# Mutational analysis of a minibinder against the regulatory protein AsnC

The target was the actinomycete regulatory protein AsnC, possibly represented by only one domain. The binding site comprised a helix and an adjacent β-strand, whose edge paired with the first strand of a 72-residue minibinder. All structures and binding outcomes described here were computed, and none came from an experiment.

Target sequence: MTIDALDGRLLELFTAEPRIGVLEASRRLGVARGTVQARLDRLTRQGVIRGFGPEIDPAALGYGVTAFVTLQLRQAGGHDPVADRLAAVPEVIEAHTITGGGDMLCRVVARSNQDLQRVIDEIVDVGGVERASSVISLANQIPARTLPLVKAASNQP

Starting binder sequence: GPGFVVEPIPSPLLHIVVFPKRKVMAAITADGKLIIAAKDKDGKQRTQTYPTDRPEVPDDEALRLADELLAQ

Structure prediction before any mutation:
């Protein structure tokens, strides 16, 4: 599925001004208000737009430490039950089943180095974990973002 | 989990590896320390600190040092 140039401009506008209304967005984009609403509905239904929630900074909530935790599991194919239990640990903000030398990769936040030790204990306590290896993010060089993909995907130069 | 108690670490951590069944933890700090913590069969923790210039510790080294620590 491909997004067109109008979809691209719409996505850029709503990313830059998340609280912009459909009427004002239609004026900025030079299209009818119904067109903006229909595009938003279609992009949401098709899963291009995953949601319209606030973006929350964990560091502003006091979670100033980020670690990347690789898990090796005791049993092959045990990642789905482990993932379900990891979802109950609030400090695990992202988790993936991966290829390579580990079974799962988690993005984890903590309030301090000591708090990270507590969080790792909670992670391994979910059960089925043979090994947990954590490396600490020293600097967030490129914050998570998706907007650059919009230009590429919308057939813009 | 293992519930290791390590004194406050004033330096940032670079690497932490935990082996829950073996009851071993290894951590490397930015100020050049390798901390090995292990629990014996009675759940009593032993801890030893070593100098290191590496940013991570291999699994076999961490486990070997833990075995040596518990043998003392």

The target's helical face ran from Asn113 to Asp125, and its strand from Glu130 to Ile136. Residues named below belong to the binder if numbered 72 or lower, and otherwise to the target. Each design was built on, and compared with, the running best, initially the starting binder.

## 1. H15V/I16V

H15V/I16V was predicted to be neutral for binding. Val15 lacked the histidine's hydrogen bond to target Ser133. Val16 lost contact with Leu116 but still packed against Ile120 and paired with the Ser134 backbone, which apparently sufficed. The starting binder remained the running best.

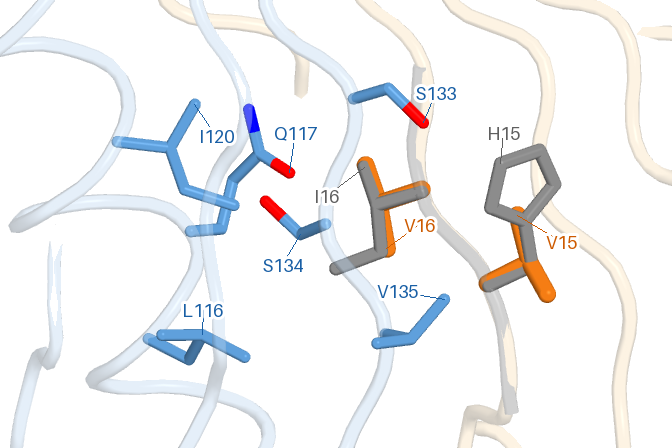
H15V/I16V near target Leu116, Ile120, Ser133 and Ser134, with old side chains gray, new ones orange and target residues blue. These views use one predicted model apiece and draw its polar contacts as dashes; the discussion ignores those that don't recur across predictions.

## 2. P58S

For P58S, the computed change in binding was negligible. Neither residue at this loop position made a lasting target contact. Binder Lys21 came close to the like-charged Arg74, without evident cost.

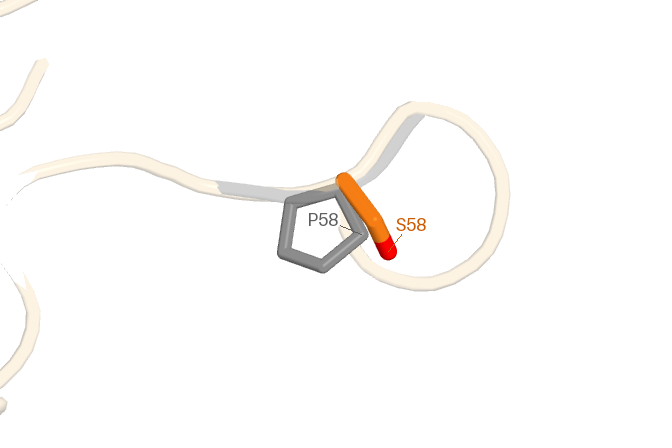
P58S, with no target residue near enough to be drawn.

## 3. L14V/H15N/V18F

Next, L14V/H15N/V18F was examined, and predicted binding was greatly diminished. Leu14 and Val18 had paired with the backbone of target Ile136 and Ala132, and His15 had bonded to Ser133. The mutant could not be placed reliably on the target, leaving the cause unresolved.

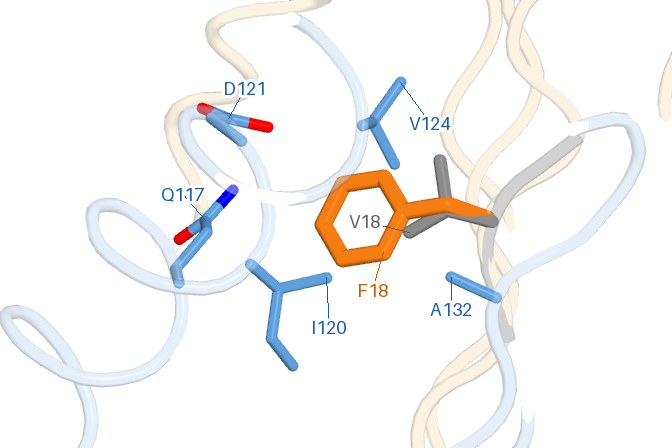
V18F near target Gln117, Ile120, Val124 and Ala132.

## 4. V6T/V18T/F19N

V6T/V18T/F19N weakened modelled binding. Thr6 gained a hydrogen bond to target Gln117, and Thr18 kept its backbone pairing while contacting Val124. Asn19 still lay against Arg131, but binder Val17 no longer did. Making the interface strand more polar may have cost hydrophobic burial.

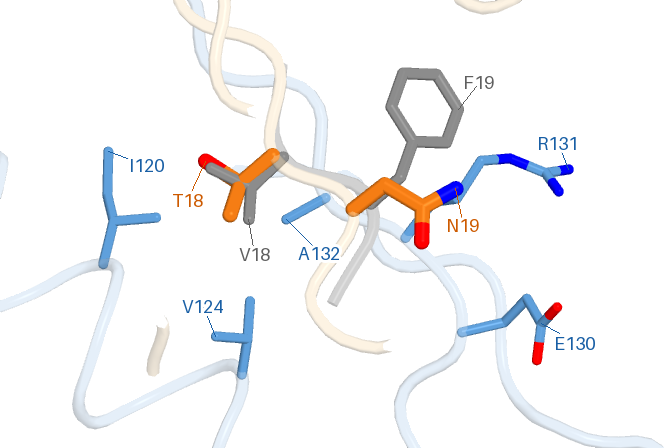
V18T/F19N near target Ile120, Val124, Arg131 and Ala132.

## 5. L13G/F19H

L13G/F19H was predicted to be highly unfavorable for binding. Leu13 had covered target Asn113 and Ile136, and Phe19 had rested on Arg131. No dependable complex emerged, although removing nonpolar surface at both ends of the strand was a plausible cause.

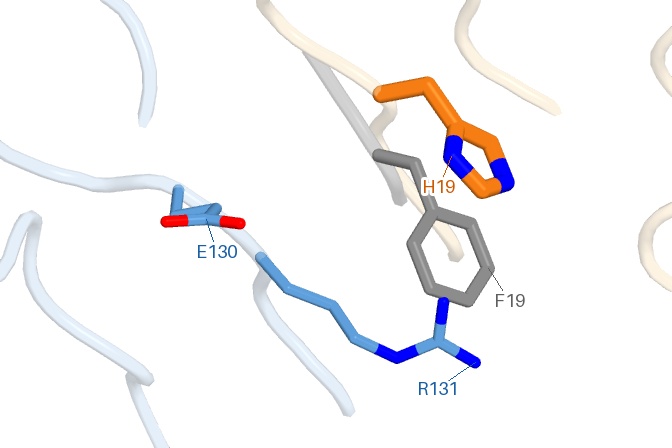
F19H near target Glu130 and Arg131.

## 6. P2L/K21P/A27M

For P2L/K21P/A27M, the computed change in binding was an increase. Lys21 had only grazed target Arg74, whereas Pro21 packed against Glu130. Binder Pro20 also gained contact with Val129, and Val18 with Ala132. Leu2 scarcely reached the target and Met27 made no persistent contact. Proline may have stiffened the loop, but its contribution was not isolated. This design became the running best.

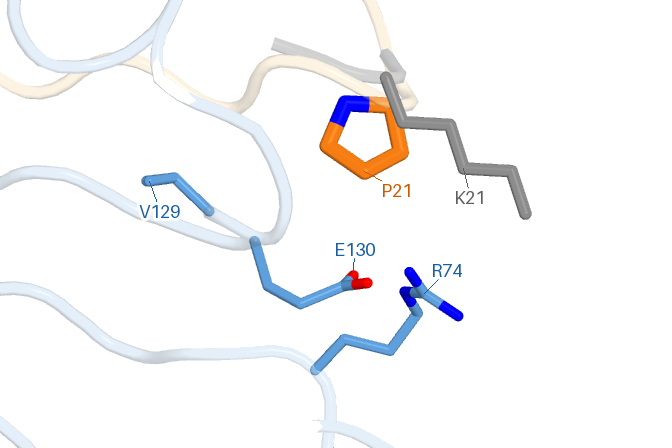
K21P near target Arg74, Val129 and Glu130.

## 7. P21T

When P21T was examined, predicted binding was essentially unaffected. Threonine exchanged packing on target Glu130 for a hydrogen bond to Arg74. Binder Met27 reached Gln117, while Val18 lost packing on Ile120 and Ala132. Proline thus appeared dispensable here.

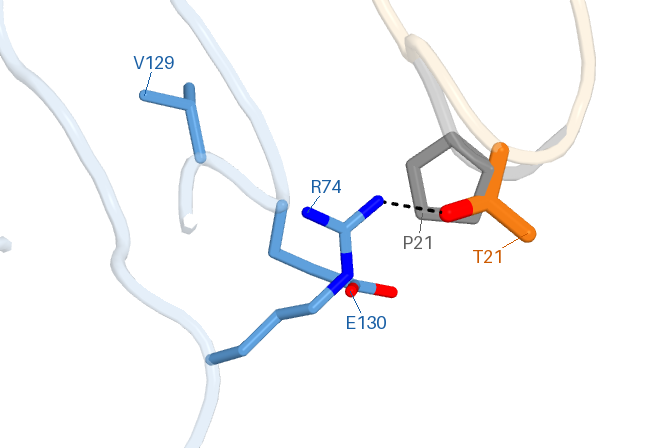
P21T near target Arg74, Val129 and Glu130.

## 8. F4I/L13I/V17A

F4I/L13I/V17A left modelled binding about the same. Position 4 lost a backbone hydrogen bond to target Gln117, but binder Val6 gained one. Ala17 gave up the valine's packing on Arg131 and Ser133, while Ile13 kept Asn113 and added Ile136. These gains and losses may have balanced.

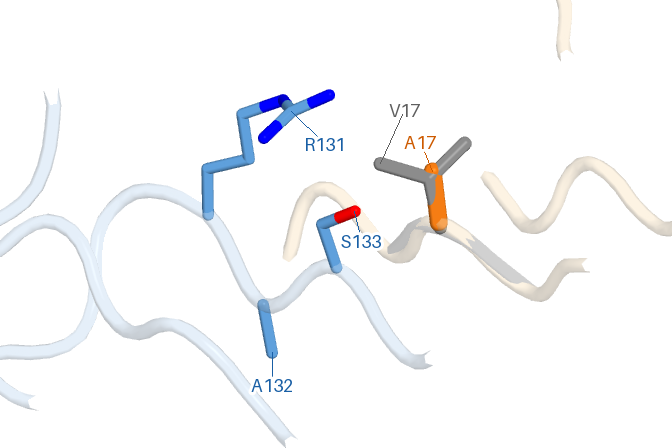
V17A near target Arg131, Ala132 and Ser133.

## 9. I16F/F19L/P20F

I16F/F19L/P20F was predicted to be strongly unfavorable for binding. The original residues had packed, respectively, on target Leu116 and Ile120, on Arg131, and on Val124 and Val129. No trustworthy binding mode was obtained. Aromatic rings at 16 and 20 may have crowded the helix, though this remained conjecture.

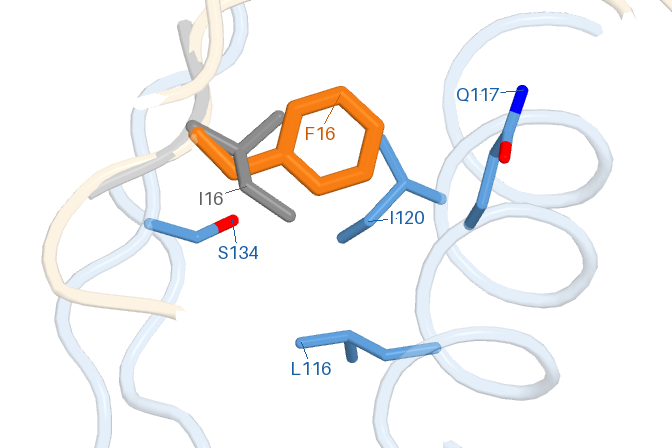
I16F near target Leu116, Gln117, Ile120 and Ser134.

## 10. L2N/I9N/P20E

For L2N/I9N/P20E, the computed change in binding was a decrease. Asn2 made a backbone hydrogen bond to target Asp125, and Asn9 had no stable contact. Glu20 paired with the Glu130 backbone but lost the proline's contact with Val129. A carboxylate probably suited this nonpolar patch, flanked by acidic residues, poorly.

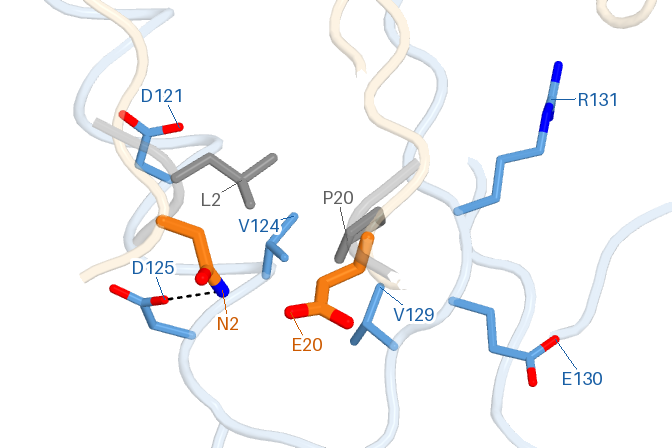
L2N/P20E near target Val124, Asp125, Val129 and Glu130.

## 11. L14P/H15S/P20M

L14P/H15S/P20M was then examined, and predicted binding was diminished. Pro14, like the leucine, only skimmed the target strand, and Ser15 lost the bond to Ser133. Met20 paired with Glu130 but no longer packed on Val124 or Val129, and binder Pro21 lost its Glu130 contact. Any of these losses could have contributed.

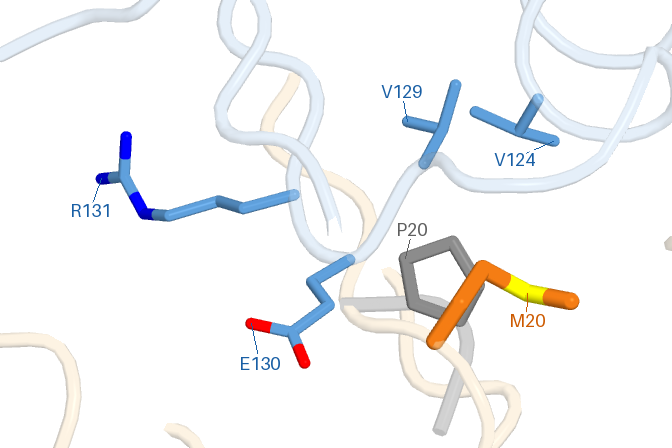
P20M near target Val124, Val129 and Glu130.

## 12. P20V

P20V strengthened modelled binding. Valine kept the contacts with target Val124 and Val129, added packing on Glu130 and formed a backbone hydrogen bond with it. Unlike proline, valine has an amide hydrogen to donate, so it probably extended the strand pairing while still fitting the patch. Although binder Val18 lost some packing, this design became the running best.

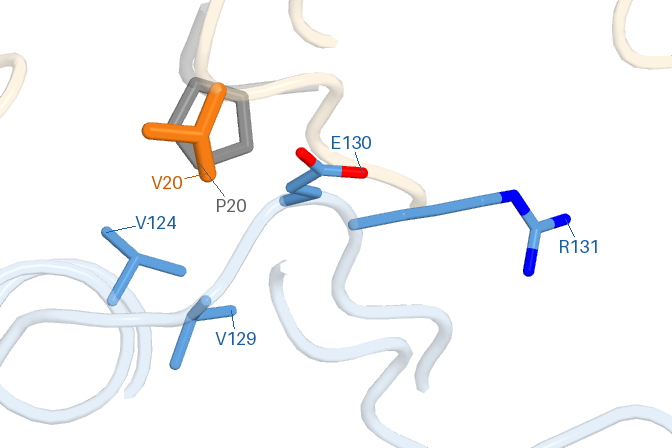
P20V near target Val124, Val129 and Glu130.

## 13. V20L

V20L was predicted to be very unfavorable for binding. Leucine retained the backbone bond to target Glu130 and contact with Val124, but lost Val129. Binder Pro21 also lost its packing on Glu130, and Leu2 its backbone bond to Asp121. Like Glu20 and Met20, this longer side chain missed Val129, suggesting that shape mattered beyond hydrophobicity.

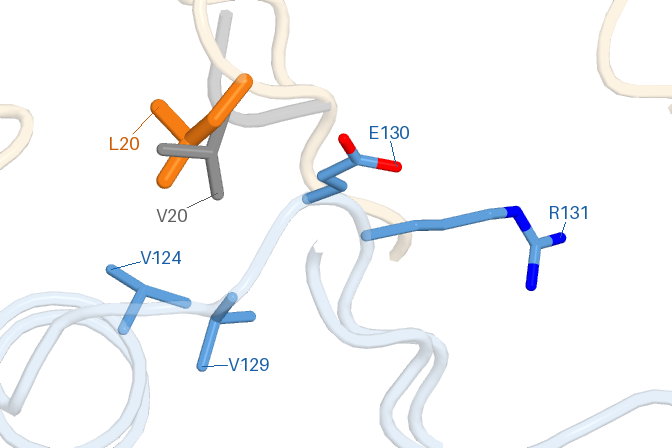
V20L near target Val124, Val129 and Glu130.

## 14. H15N/P21E

For H15N/P21E, the computed change in binding was a decline. Asn15 bonded to the backbone of target Ser134 in place of Ser133. Glu21 traded packing on Glu130 for a salt bridge with Arg74. Exposed ion pairs often contribute little, but the contacts did not establish which mutation was responsible.

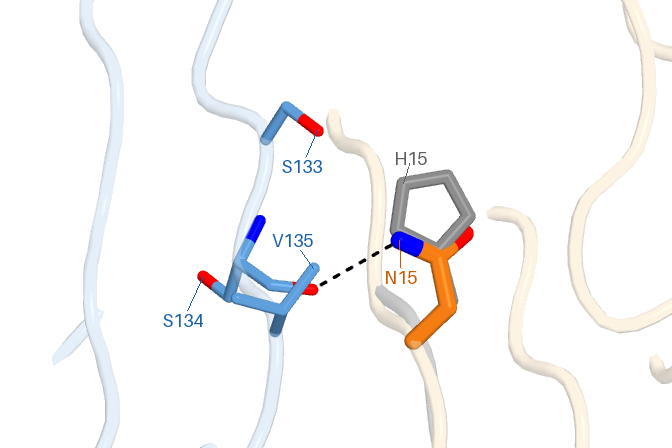
H15N near target Ser133, Ser134 and Val135.

## 15. I16W/D59A

When I16W/D59A was examined, predicted binding was sharply diminished. Trp16 kept its backbone pairing and Leu116 contact but lay against target Gln117 instead of Ile120. Ala59 abolished the binder helix's salt bridge to Arg131. The bulky ring, the missing charge or both could have been responsible.

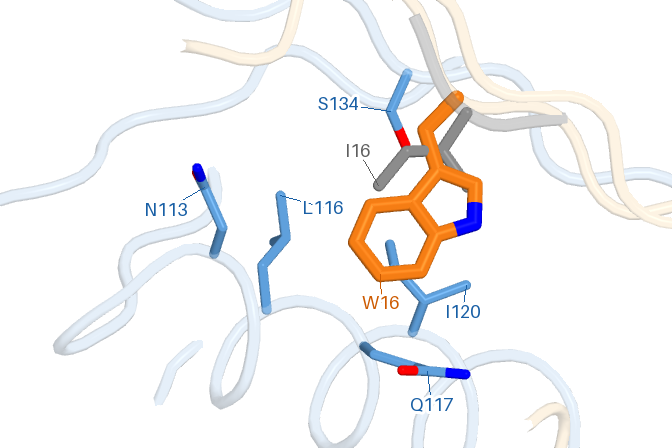
I16W near target Leu116, Gln117, Ile120 and Ser134.

## 16. L2P/H15E

L2P/H15E weakened modelled binding. Pro2 packed on target Val124 but lost the backbone bond to Asp121. Glu15 lost the bond to Ser133, which was an incomplete explanation, since the earlier Val15 design had tolerated that loss.

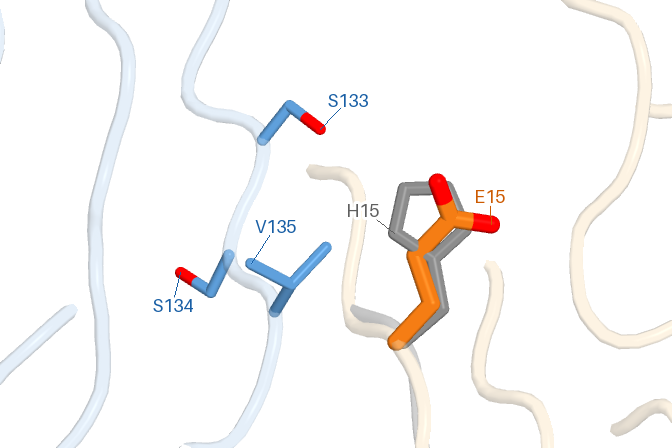
H15E near target Ser133, Ser134 and Val135.

## 17. H15N/V20P/P21K

H15N/V20P/P21K was predicted to be roughly neutral for binding. Pro20 retained target Val124 and Val129 but lost the Glu130 pairing, and Lys21 made no sustained contact. Asn15 bonded to both Ser133 and the Ser134 backbone, and binder Val18 regained Ile120. These gains may have offset the reversal of two previously adopted mutations.

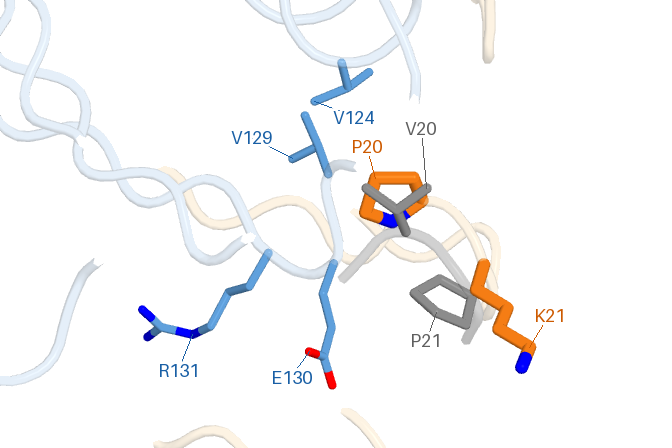
V20P/P21K near target Val124, Val129 and Glu130.

## 18. P8D/V18Y

For P8D/V18Y, the computed change in binding was an increase. Tyr18 preserved the backbone pairing with target Ala132, added packing on Ile120 and Val124, and hydrogen-bonded to the Gln117 backbone. Some packing by binder Leu13, Ile16 and Phe19 was lost. Neither Pro8 nor Asp8 held a target contact, making tyrosine the likelier contributor, although it was not tested alone. Both mutations were retained.

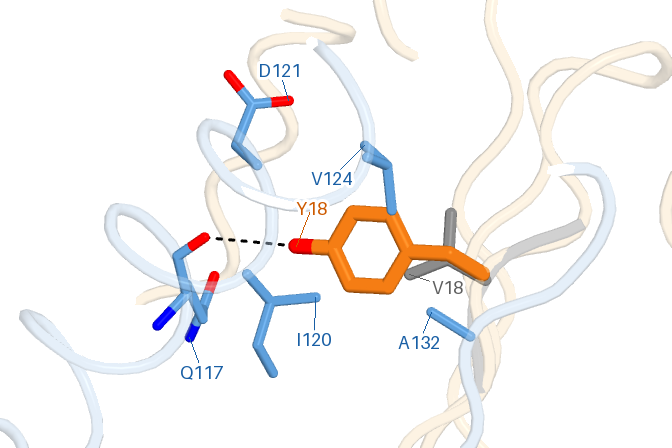
V18Y near target Gln117, Ile120, Val124 and Ala132.

## The resulting binder and the preferences of the site

The best design overall carried P2L/P8D/V18Y/P20V/K21P/A27M. It was predicted to bind far better than the starting binder, with a confidently modelled interface.

Final binder sequence: GLGFVVEDIPSPLLHIVYFVPRKVMAMITADGKLIIAAKDKDGKQRTQTYPTDRPEVPDDEALRLADELLAQ

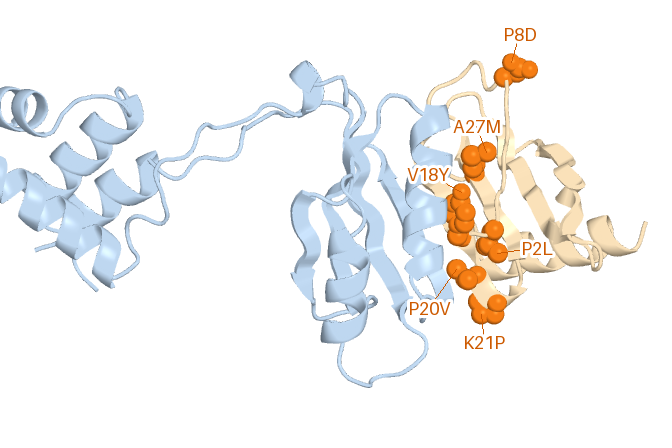
The final complex, with the target pale blue, the binder pale orange and side chains differing from the start as orange spheres.

The predictions favored a binder whose positions 16, 18 and 20 paired with the backbone of target Ser134, Ala132 and Glu130 while their side chains covered the neighboring hydrophobic surface. Position 16 accommodated isoleucine or valine against Ile120. Position 18 appeared to suit tyrosine, with a ring for Ile120 and Val124 and a hydroxyl able to reach Gln117. Position 20 gave the clearest evidence, favoring compact valine, which combined backbone pairing with contact to Val129.

Around this core, the best model kept Leu13 against target Asn113, His15 bonded to Ser133, Val17 against Arg131, and Asp59 in a salt bridge with Arg131. Its N-terminal backbone bonded to Gln117, Asp121 and Asp125. Position 21 accepted proline or threonine.

The predictions argued most directly against leucine at 20. With less certainty, because the mutations came in combination, they disfavored other long side chains there, aromatic residues at 16, glycine at 13, loss of the acid at 59, and polar replacements at 18 and 19.